# A minibinder interface on a Bacillaceae BMC domain-containing protein

Target, a BMC domain-containing protein from Bacillaceae (possibly a single domain of it): MKKHTYALGMVETIGFPAMVAAADAAAKAADVMVTTYQKADSGIVTIYIIGDVASVKSAVDVGTDTAKIVGQHRHSHVIPRPDENVIQMLFPQLTEENEKPSSQEVQESSTQEKNNRDLNKKNLQELREIAHSLEHFPLSPDEIAKTKKEELIQVIVKFQTGKGGDK

Starting design, a 65-residue minibinder: DMDPKRMYRMMRRDFLNELKSLLRKLKKASKKERKSIIKKIIENIIDFILGVIALIIVYLDRLNQ

The predicted pose of the binder on its target:
């Protein structure tokens, strides 16, 4: 399987019904994978389509036509050689196919408050040890030594919350 | 292929974030602005419901295959 041979299609709509219909039609029209990601401002939603170039072009055409019938279509586009980081973000299952030990889903936004409470119970030395044990932590060891307890807790919480999508 | 469960989670998150934003605007709005904001809230709720109905139909169709 070659990640760099994928093309990326996009179909933008206003509203969810057109997006869902376009995604279903696109997925049925060709051998592609379809997903969504984040909603843009003003109710703009996007489906993303990945597969070989011919399949993606066909799926985008069908998805576009379906979006126009069901609701408000905005834009469609095909990128023949998309950035690997974009593919990885939108379709993490493609990178996991050969490496999967499955990780659990990260709990949603309320987890951040609970983590903050737990960290508040720890003394500053324990917090520094936690920060030193975290890989890719944004603060250097010198910065960790200078950071006050409350600030260090906030950085640890932000870092741990930001890791929820990997694995 | 398409993953309806992931799509639902993304749609729900986007809907709830927009609803929260609109409710904050409504709380601060003047008398003239309130009608417009309420209309947009209702439109977003209807849009989400219709989107979820469409997604349920897609999900059930995929289970029967």
């Amino acid at each position: 399987m070659k990640k760099h041979t994928y093309a990326l299609g996009m179909v933008e709509t206003i509203g969810f019904p057109a997006m869902v219909a376009a995604a279903d039609a696109a997925a049925k029209a060709a051998d592609v994978m379809v997903t969504t990601y984040q909603k843009a401002d003003s109710g703009i939603v996007t489906i993303y389509i990945i597969g070989d170039v011919a399949s993606v072009k066909s799926a985008v055409d069908v998805g576009t036509d379906t979006a126009k019938i069901v609701g408000q279509h905005r834009h469609s586009h095909v990128i023949p050689r998309p950035d690997e980081n974009v593919i990885q973000m939108l379709f993490p299952q493609l990178t996991e196919e050969n490496e999967k030990p499955s990780s659990q889903e990260v709990q949603e936004s309320s987890t951040q408050e609970k983590n903050n409470r737990d960290l508040n119970k720890k003394n500053l030395q324990e917090l520094r040890e936690i920060a030193h044990s975290l890989e890719h932590f944004p603060l250097s060891p010198d910065e960790i030594a200078k950071t006050k307890k409350e600030e260090l807790i906030q950085v640890i919480v932000k870092f741990q919350t930001g890791k929820g999508g990997d694995k | 292929d398409m993953d309806p469960k992931r799509m639902y989670r993304m749609m729900r998150r986007d809907f709830l974030n927009e609803l929260k934003s609109l409710l904050r605007k409504l709380k601060k709005a003047s008398k003239k602005e309130r009608k417009s904001i309420i209309k947009k809230i209702i439109e977003n709720i209807i849009d989400f419901i219709l989107g979820v109905i469409a997604l349920i139909i897609v999900y059930l169709d995929r289970l029967n295959q």

The site comprised a target helix bearing Phe16, Pro17, Met19, Val20, Ala23, Asp24 and Lys28, and a neighbouring strand running from Met33 to Lys39. The binder's N-terminal loop met the start of that strand, its helix 1 touched both strand and helix, and its helix 2 ran along the target helix.

All structures and effects on binding described here were computed, not measured. Each mutant was built from and compared with the best design up to that point, called the working design. Residues belong to the binder unless marked as the target's.

## Helix 2 along the target helix

With Leu50→Ile and Asp61→Glu, both in helix 2, the binder was predicted to hold the target about as tightly as the starting design did. Ile50 rested against target Pro17, which leucine had only grazed. Glu61 kept the salt bridge to target Lys28 but also lay near the like charge of target Asp24. Neither conservative edit was kept.

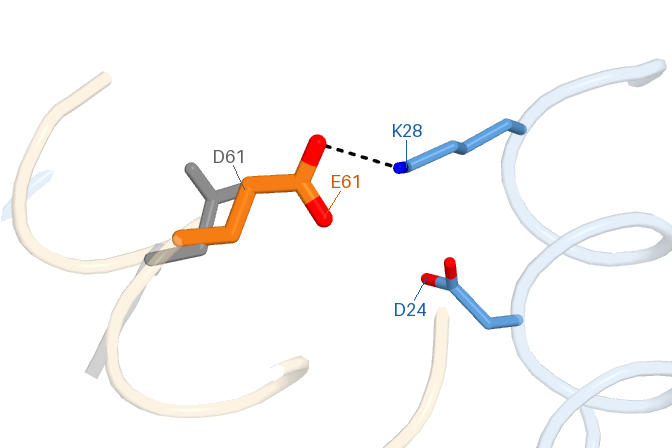
Asp61→Glu beside target Asp24 and Lys28, with the old binder laid onto the new pose, the old side chain gray, the new one orange and target residues blue. The close-ups each come from a single predicted structure, whose polar contacts are dashed; the discussion ignores those that don't recur across predictions.

Leu50→Met with Val58→Tyr made for a looser predicted binder than the working design. Met50 skimmed target Pro17 as leucine had. Tyr58 reached target Val20 and Ala21 as well as Asp24, which valine had already touched. Elsewhere, Met2 came away from target Val34, and Met7 from target Ala23. The large ring may have gained local contact at the expense of the overall fit, though it was not tested alone. The pair was dropped.

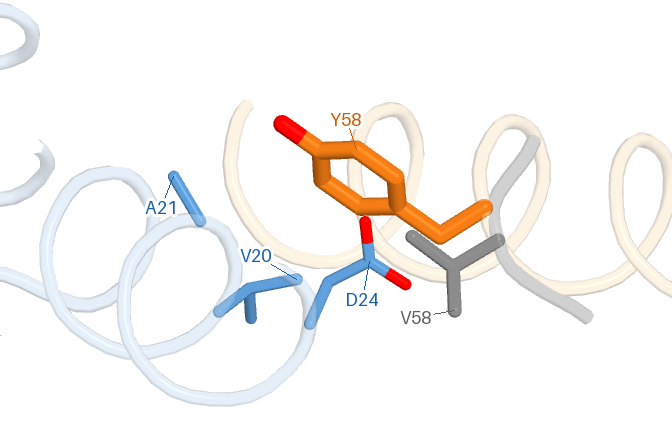
Val58→Tyr with target Val20, Ala21 and Asp24.

## The N-terminus and the rim of the interface

Modelled binding by the mutant carrying Met2→Val and Phe15→Tyr resembled that of the working design. In the N-terminal loop, Val2 kept methionine's contact with target Ala23 but not Val34, while in helix 1, Tyr15 gave up a faint touch on target Phe16. Asp1 lost its backbone hydrogen bonds and Met7 left target Ala23, whereas the backbones of Met10 and Met11 gained hydrogen bonds to target Tyr37. Gains and losses may have cancelled, and the working design stayed as it was.

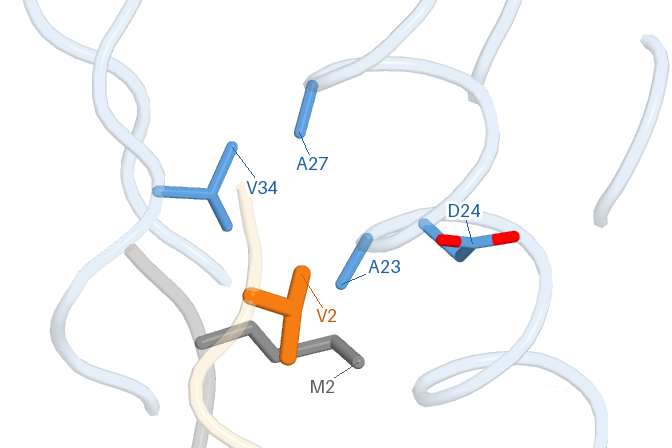
Met2→Val with target Ala23, Asp24, Ala27 and Val34.

With Asp1→Ser and Lys39→Arg, the binder was predicted to grip the target more tightly. Ser1 made the same backbone-to-backbone hydrogen bonds with target Val32 and Val34 as aspartate had, and binder position 39, in helix 2, had no lasting contact before or after. The contacts therefore did not explain the gain, and neither edit could be credited alone. Both entered the working design.

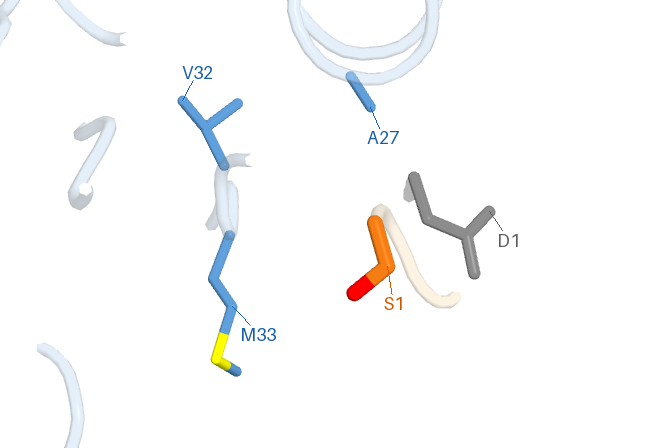
Asp1→Ser near target Ala27, Val32 and Met33, with the old binder laid onto the new pose.

Leu50→Gly left the binder neither tighter nor looser in the prediction. Glycine, like leucine, made only glancing contact with target Pro17. Since the whole side chain could be removed, it apparently contributed little at this stage. Leucine was retained.

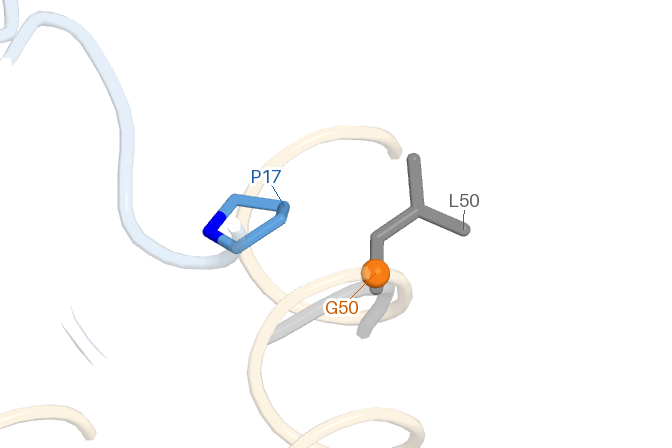
Leu50→Gly beside target Pro17.

Computed binding by the Pro4→Leu mutant was on a par with that of the working design. Neither residue, at the start of helix 1, engaged the target consistently. Met2 left target Val34, Arg62 lost its salt bridge to target Asp24, and Asp61 came near that same acidic residue, all without evident cost. The edit was not adopted.

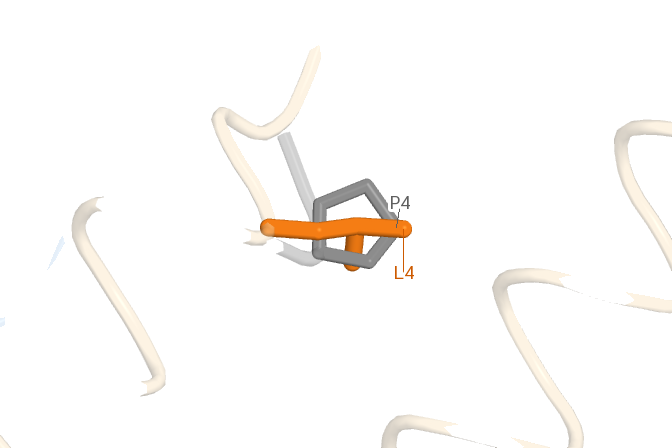
Pro4→Leu, with no target residue near enough to be drawn.

## The binding faces of the two helices

With Leu50→Phe and Ala54→Pro, the binder was predicted to bind far more loosely, and it could not be placed reliably on the target. Ala54 had sat against target Val20, and Leu50 at the edge of target Pro17. Proline lacks the amide hydrogen that a helix needs, so distortion of helix 2 was a plausible cause, although the phenylalanine may have contributed. Both edits were discarded.

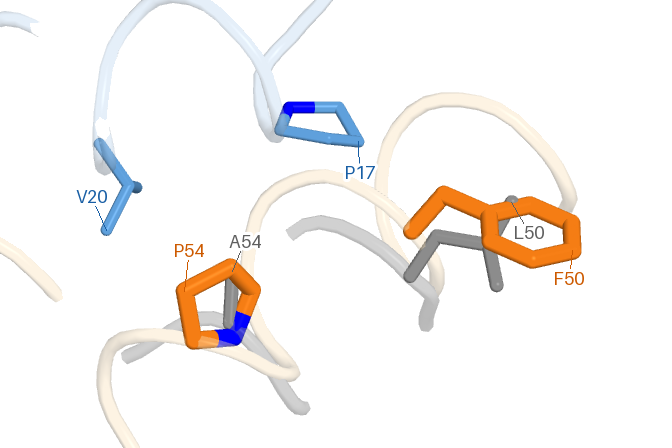
Ala54→Pro and Leu50→Phe laid onto the earlier design's pose, with target Pro17 and Val20.

Phe15→Tyr with Gly51→Asp gave a far looser binder in the modelling, with no dependable pose, and was not kept. Phe15 had brushed target Phe16, while Gly51 in helix 2 had lain just within reach of target Phe16, Pro17 and Val20. Because Tyr15 had been tolerated in another pairing, suspicion fell on Asp51, which would put a charge into a narrow, nonpolar gap.

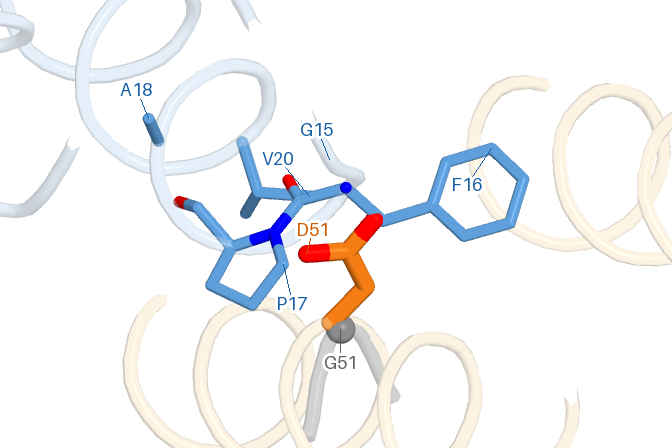
Gly51→Asp laid onto the earlier design's pose, near target Phe16, Pro17 and Val20.

Predicted binding by the Arg6→Gln mutant roughly matched that of the working design. Arg6 in helix 1 had hydrogen-bonded to target Thr35 in the starting design but by now had no stable partner. Gln6 touched that threonine lightly, and Met7 picked up target Val20. The arginine's charge seemed dispensable, but the edit was not carried forward.

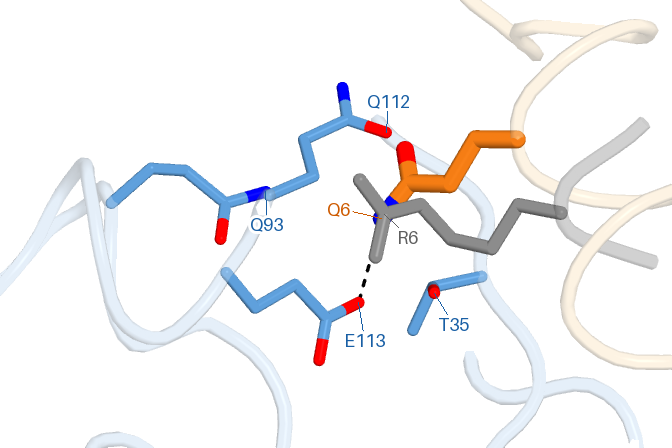
Arg6→Gln with target Thr35, Gln93, Gln112 and Glu113.

Carrying Leu55→Asn, the binder was expected to hold the target far more loosely. Leu55 in helix 2 had leaned on target Val20, and the mutant yielded no trustworthy pose. Asparagine is close to leucine in size but polar, so this single edit suggested a need for hydrophobic contact here. Leucine stayed.

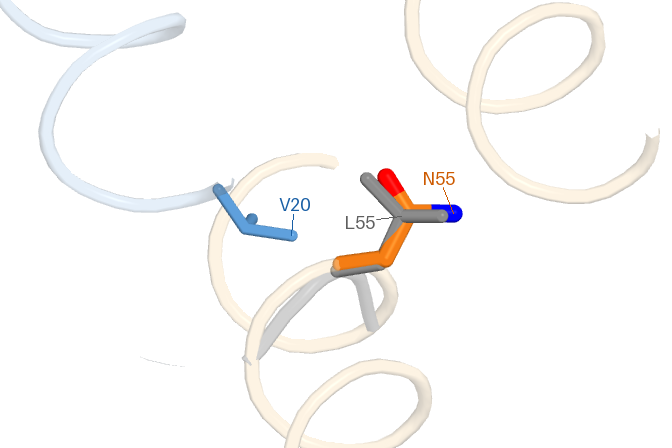
Leu55→Asn laid onto the earlier design's pose, beside target Val20.

Met11→Trp with Gly51→Met made the binder far looser by prediction and left its placement uncertain. Met11 had reached from helix 1 to target Phe16, Met19 and Val20, and Gly51 had bordered the same patch from helix 2. Added bulk at either position could have held the helices off this surface. The two effects could not be separated, and both edits were dropped.

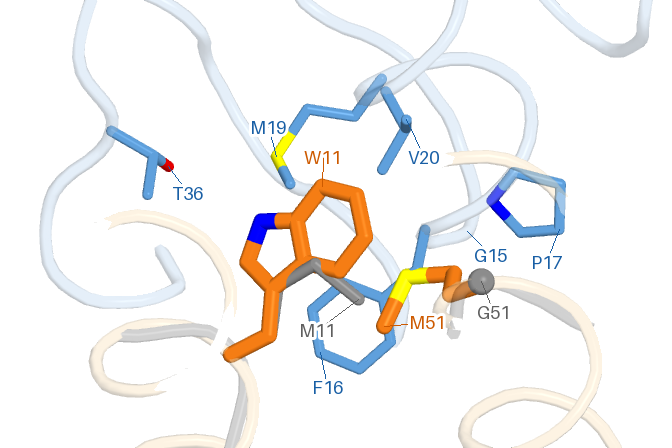
Met11→Trp and Gly51→Met laid onto the earlier design's pose, with target Phe16, Pro17, Met19 and Val20.

Modelled binding by the mutant with Leu50→Val and Leu55→Tyr fell far behind that of the working design. Val50 gained firmer contact with target Pro17, and Tyr55 still met target Val20. However, Met11 lost that valine, and Ser1 and Met2 both lost contacts with target Val34. As position 50 had accepted isoleucine and glycine, the larger, more polar Tyr55 was the likelier cause. Neither edit was kept.

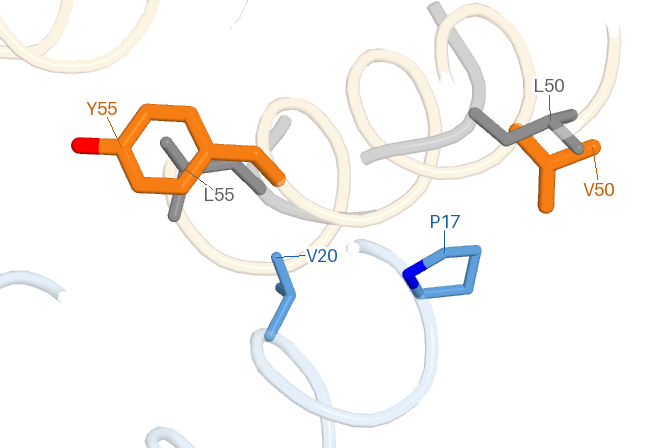
Leu55→Tyr and Leu50→Val with target Pro17 and Val20.

## The target strand and its partners

With Asp3→Ser in the N-terminal loop, the binder was predicted to bind more tightly. Neither residue made lasting contact, but the pose shifted. Backbone pairing with target Val34 passed from Ser1 to Met2, whose side chain moved from that valine to target Thr36. Ser1 let go of target Val32 and made a new hydrogen bond to the backbone of target Val34. The benefit was probably indirect, through a better seating of the loop along the strand. This mutant became the working design.

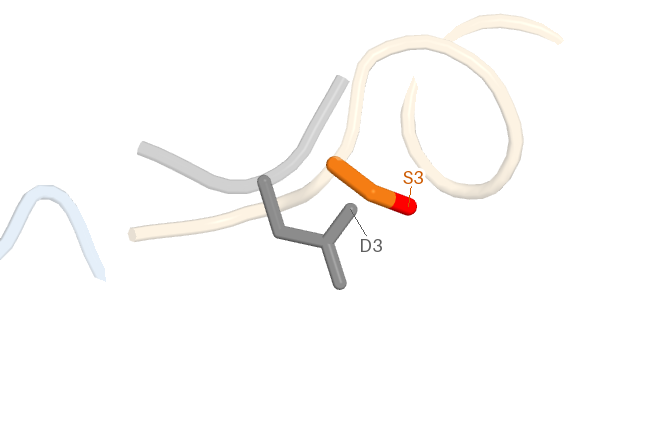
Asp3→Ser, with no target residue near enough to be drawn.

Met11→Ser with Leu50→Tyr produced a far looser predicted binder that had no reliable pose, and the pair was set aside. In the working design, Met11 touched target Phe16, Met19, Val20 and Tyr37, and Leu50 now rested on target Pro17. Serine was probably too short and polar to fill methionine's place, though an effect of the tyrosine could not be excluded.

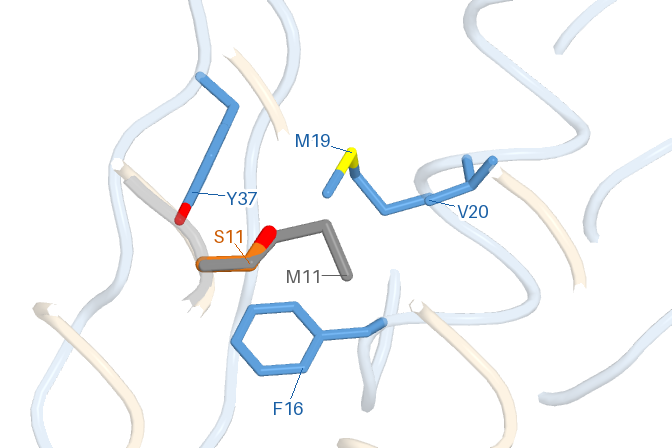
Met11→Ser laid onto the earlier design's pose, with target Phe16, Met19, Val20 and Tyr37.

Computed binding by the Met11→Phe mutant trailed that of the working design by a wide margin. Phe11 kept the contact with target Phe16 and the backbone hydrogen bond to target Tyr37, but no longer packed against target Met19, Val20 or Tyr37. Phe48 also lost target Phe16, which Asp47 now pressed against. Hydrophobicity alone was apparently insufficient: methionine's flexible chain may follow this surface as a rigid ring cannot. Met11 stayed.

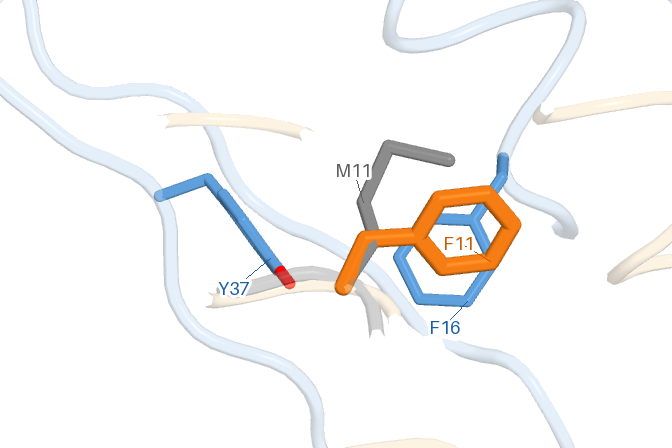
Met11→Phe with target Phe16 and Tyr37, the old binder laid onto the new pose.

With Asp14→Met in helix 1 and Val58→Lys in helix 2, the binder was predicted to bind far more loosely. Asp14 had hydrogen-bonded to target Tyr37 and lain against target Lys39. Met14 gave up both interactions and spread over target Phe16, Thr36, Tyr37, Gln38 and Val45. Lys58 replaced valine's packing against target Asp24 with a salt bridge and touched target Ala21. The pose shifted, and Ser1 and Met2 lost their hydrogen bonds to target Val34. The new contacts seemingly could not repay those lost along the strand, and neither edit was adopted.

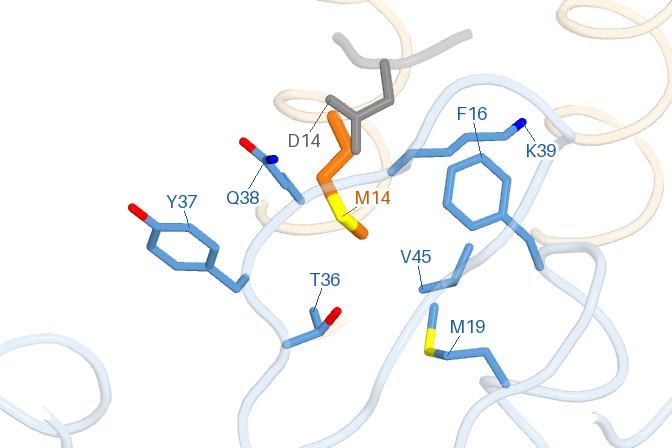
Asp14→Met among target Phe16, Thr36, Tyr37, Gln38, Lys39 and Val45.

## The target backbone at Phe16 and Val34

Asp47→Lys made the binder far looser in the prediction, with no credible placement, and was rejected. Asp47 in helix 2 had sat against target Gly15 and hydrogen-bonded to the backbone of target Phe16, where the target helix begins. The free amide groups at the start of a helix suit a carboxylate, and lysine presumably failed because it is positive and cannot accept such a bond.

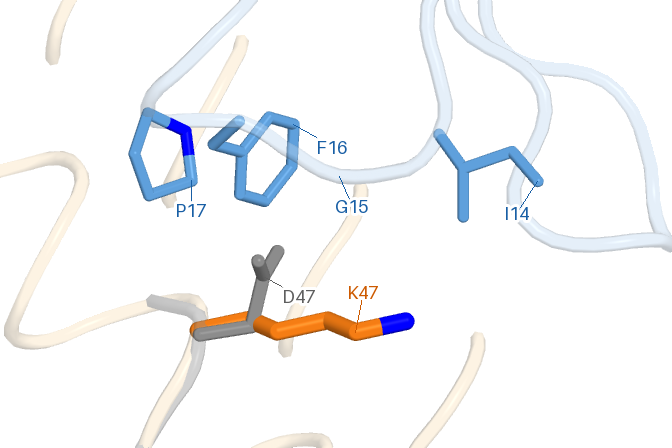
Asp47→Lys laid onto the earlier design's pose, with target Ile14, Gly15, Phe16 and Pro17.

Predicted binding by the Ser1→Val mutant fell short of that of the working design. Valine rested on target Met33 but, lacking a hydroxyl, gave up serine's hydrogen bond to the backbone of target Val34. That bond appeared to be worth more than the nonpolar contact, and Ser1 remained.

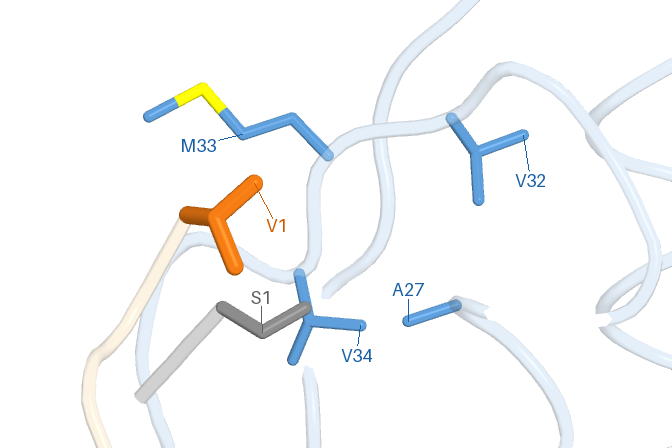
Ser1→Val with target Ala27, Val32, Met33 and Val34.

With Asp47→Glu and Val58→Phe, the binder was expected to bind far more loosely. Glu47 touched target Gly15 and Pro17 but lost the hydrogen bond to target Phe16, suggesting that length mattered as well as charge. Phe58 extended from target Asp24 to Val20 and Ala21, as tyrosine had in another weaker mutant, so either edit could have been responsible. Asp61 no longer lay near target Asp24, but any relief did not compensate. The pair was dropped.

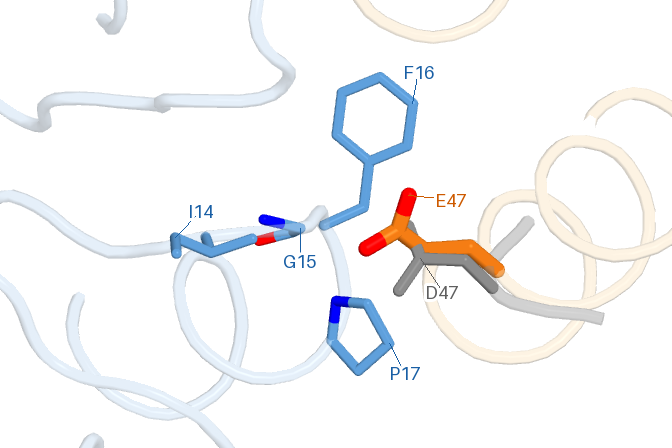
Asp47→Glu with target Ile14, Gly15, Phe16 and Pro17.

## The interface as a whole

The best design carried Asp1→Ser, Asp3→Ser and Lys39→Arg. It was predicted to bind far better than the starting design, and its interface was modelled with confidence.

Final design: SMSPKRMYRMMRRDFLNELKSLLRKLKKASKKERKSIIRKIIENIIDFILGVIALIIVYLDRLNQ

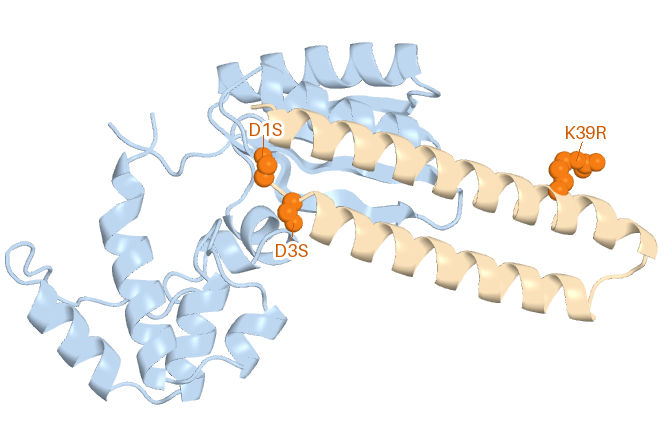
The final complex, with the target pale blue, the binder pale orange and side chains that differ from the start as orange spheres.

The predictions favored a closely fitted nonpolar surface over target Phe16, Met19 and Val20. Single edits supported a flexible methionine at position 11 and an aliphatic leucine at 55, with Met7 and Phe48 completing the patch. Paired edits suggested, less firmly, keeping Gly51, Ala54 and Val58 small.

Around that core, the predictions favored aspartate at 47 for the start of the target helix, and small, uncharged serines at 1 and 3 in a loop paired with target Val34. The best design also kept Asp14 against target Tyr37 and Lys39, and salt bridges from Asp61 to target Lys28 and from Arg62 to target Asp24. Positions 4, 6 and 50 tolerated some change.

The edits to avoid, by these predictions, were a positive charge at 47, a ring at 11, a polar residue at 55 and valine at 1, and probably also proline at 54 and bulk or charge at 51 or 58. Extra contacts from a larger side chain brought no predicted gain when existing packing or hydrogen bonds were lost with them.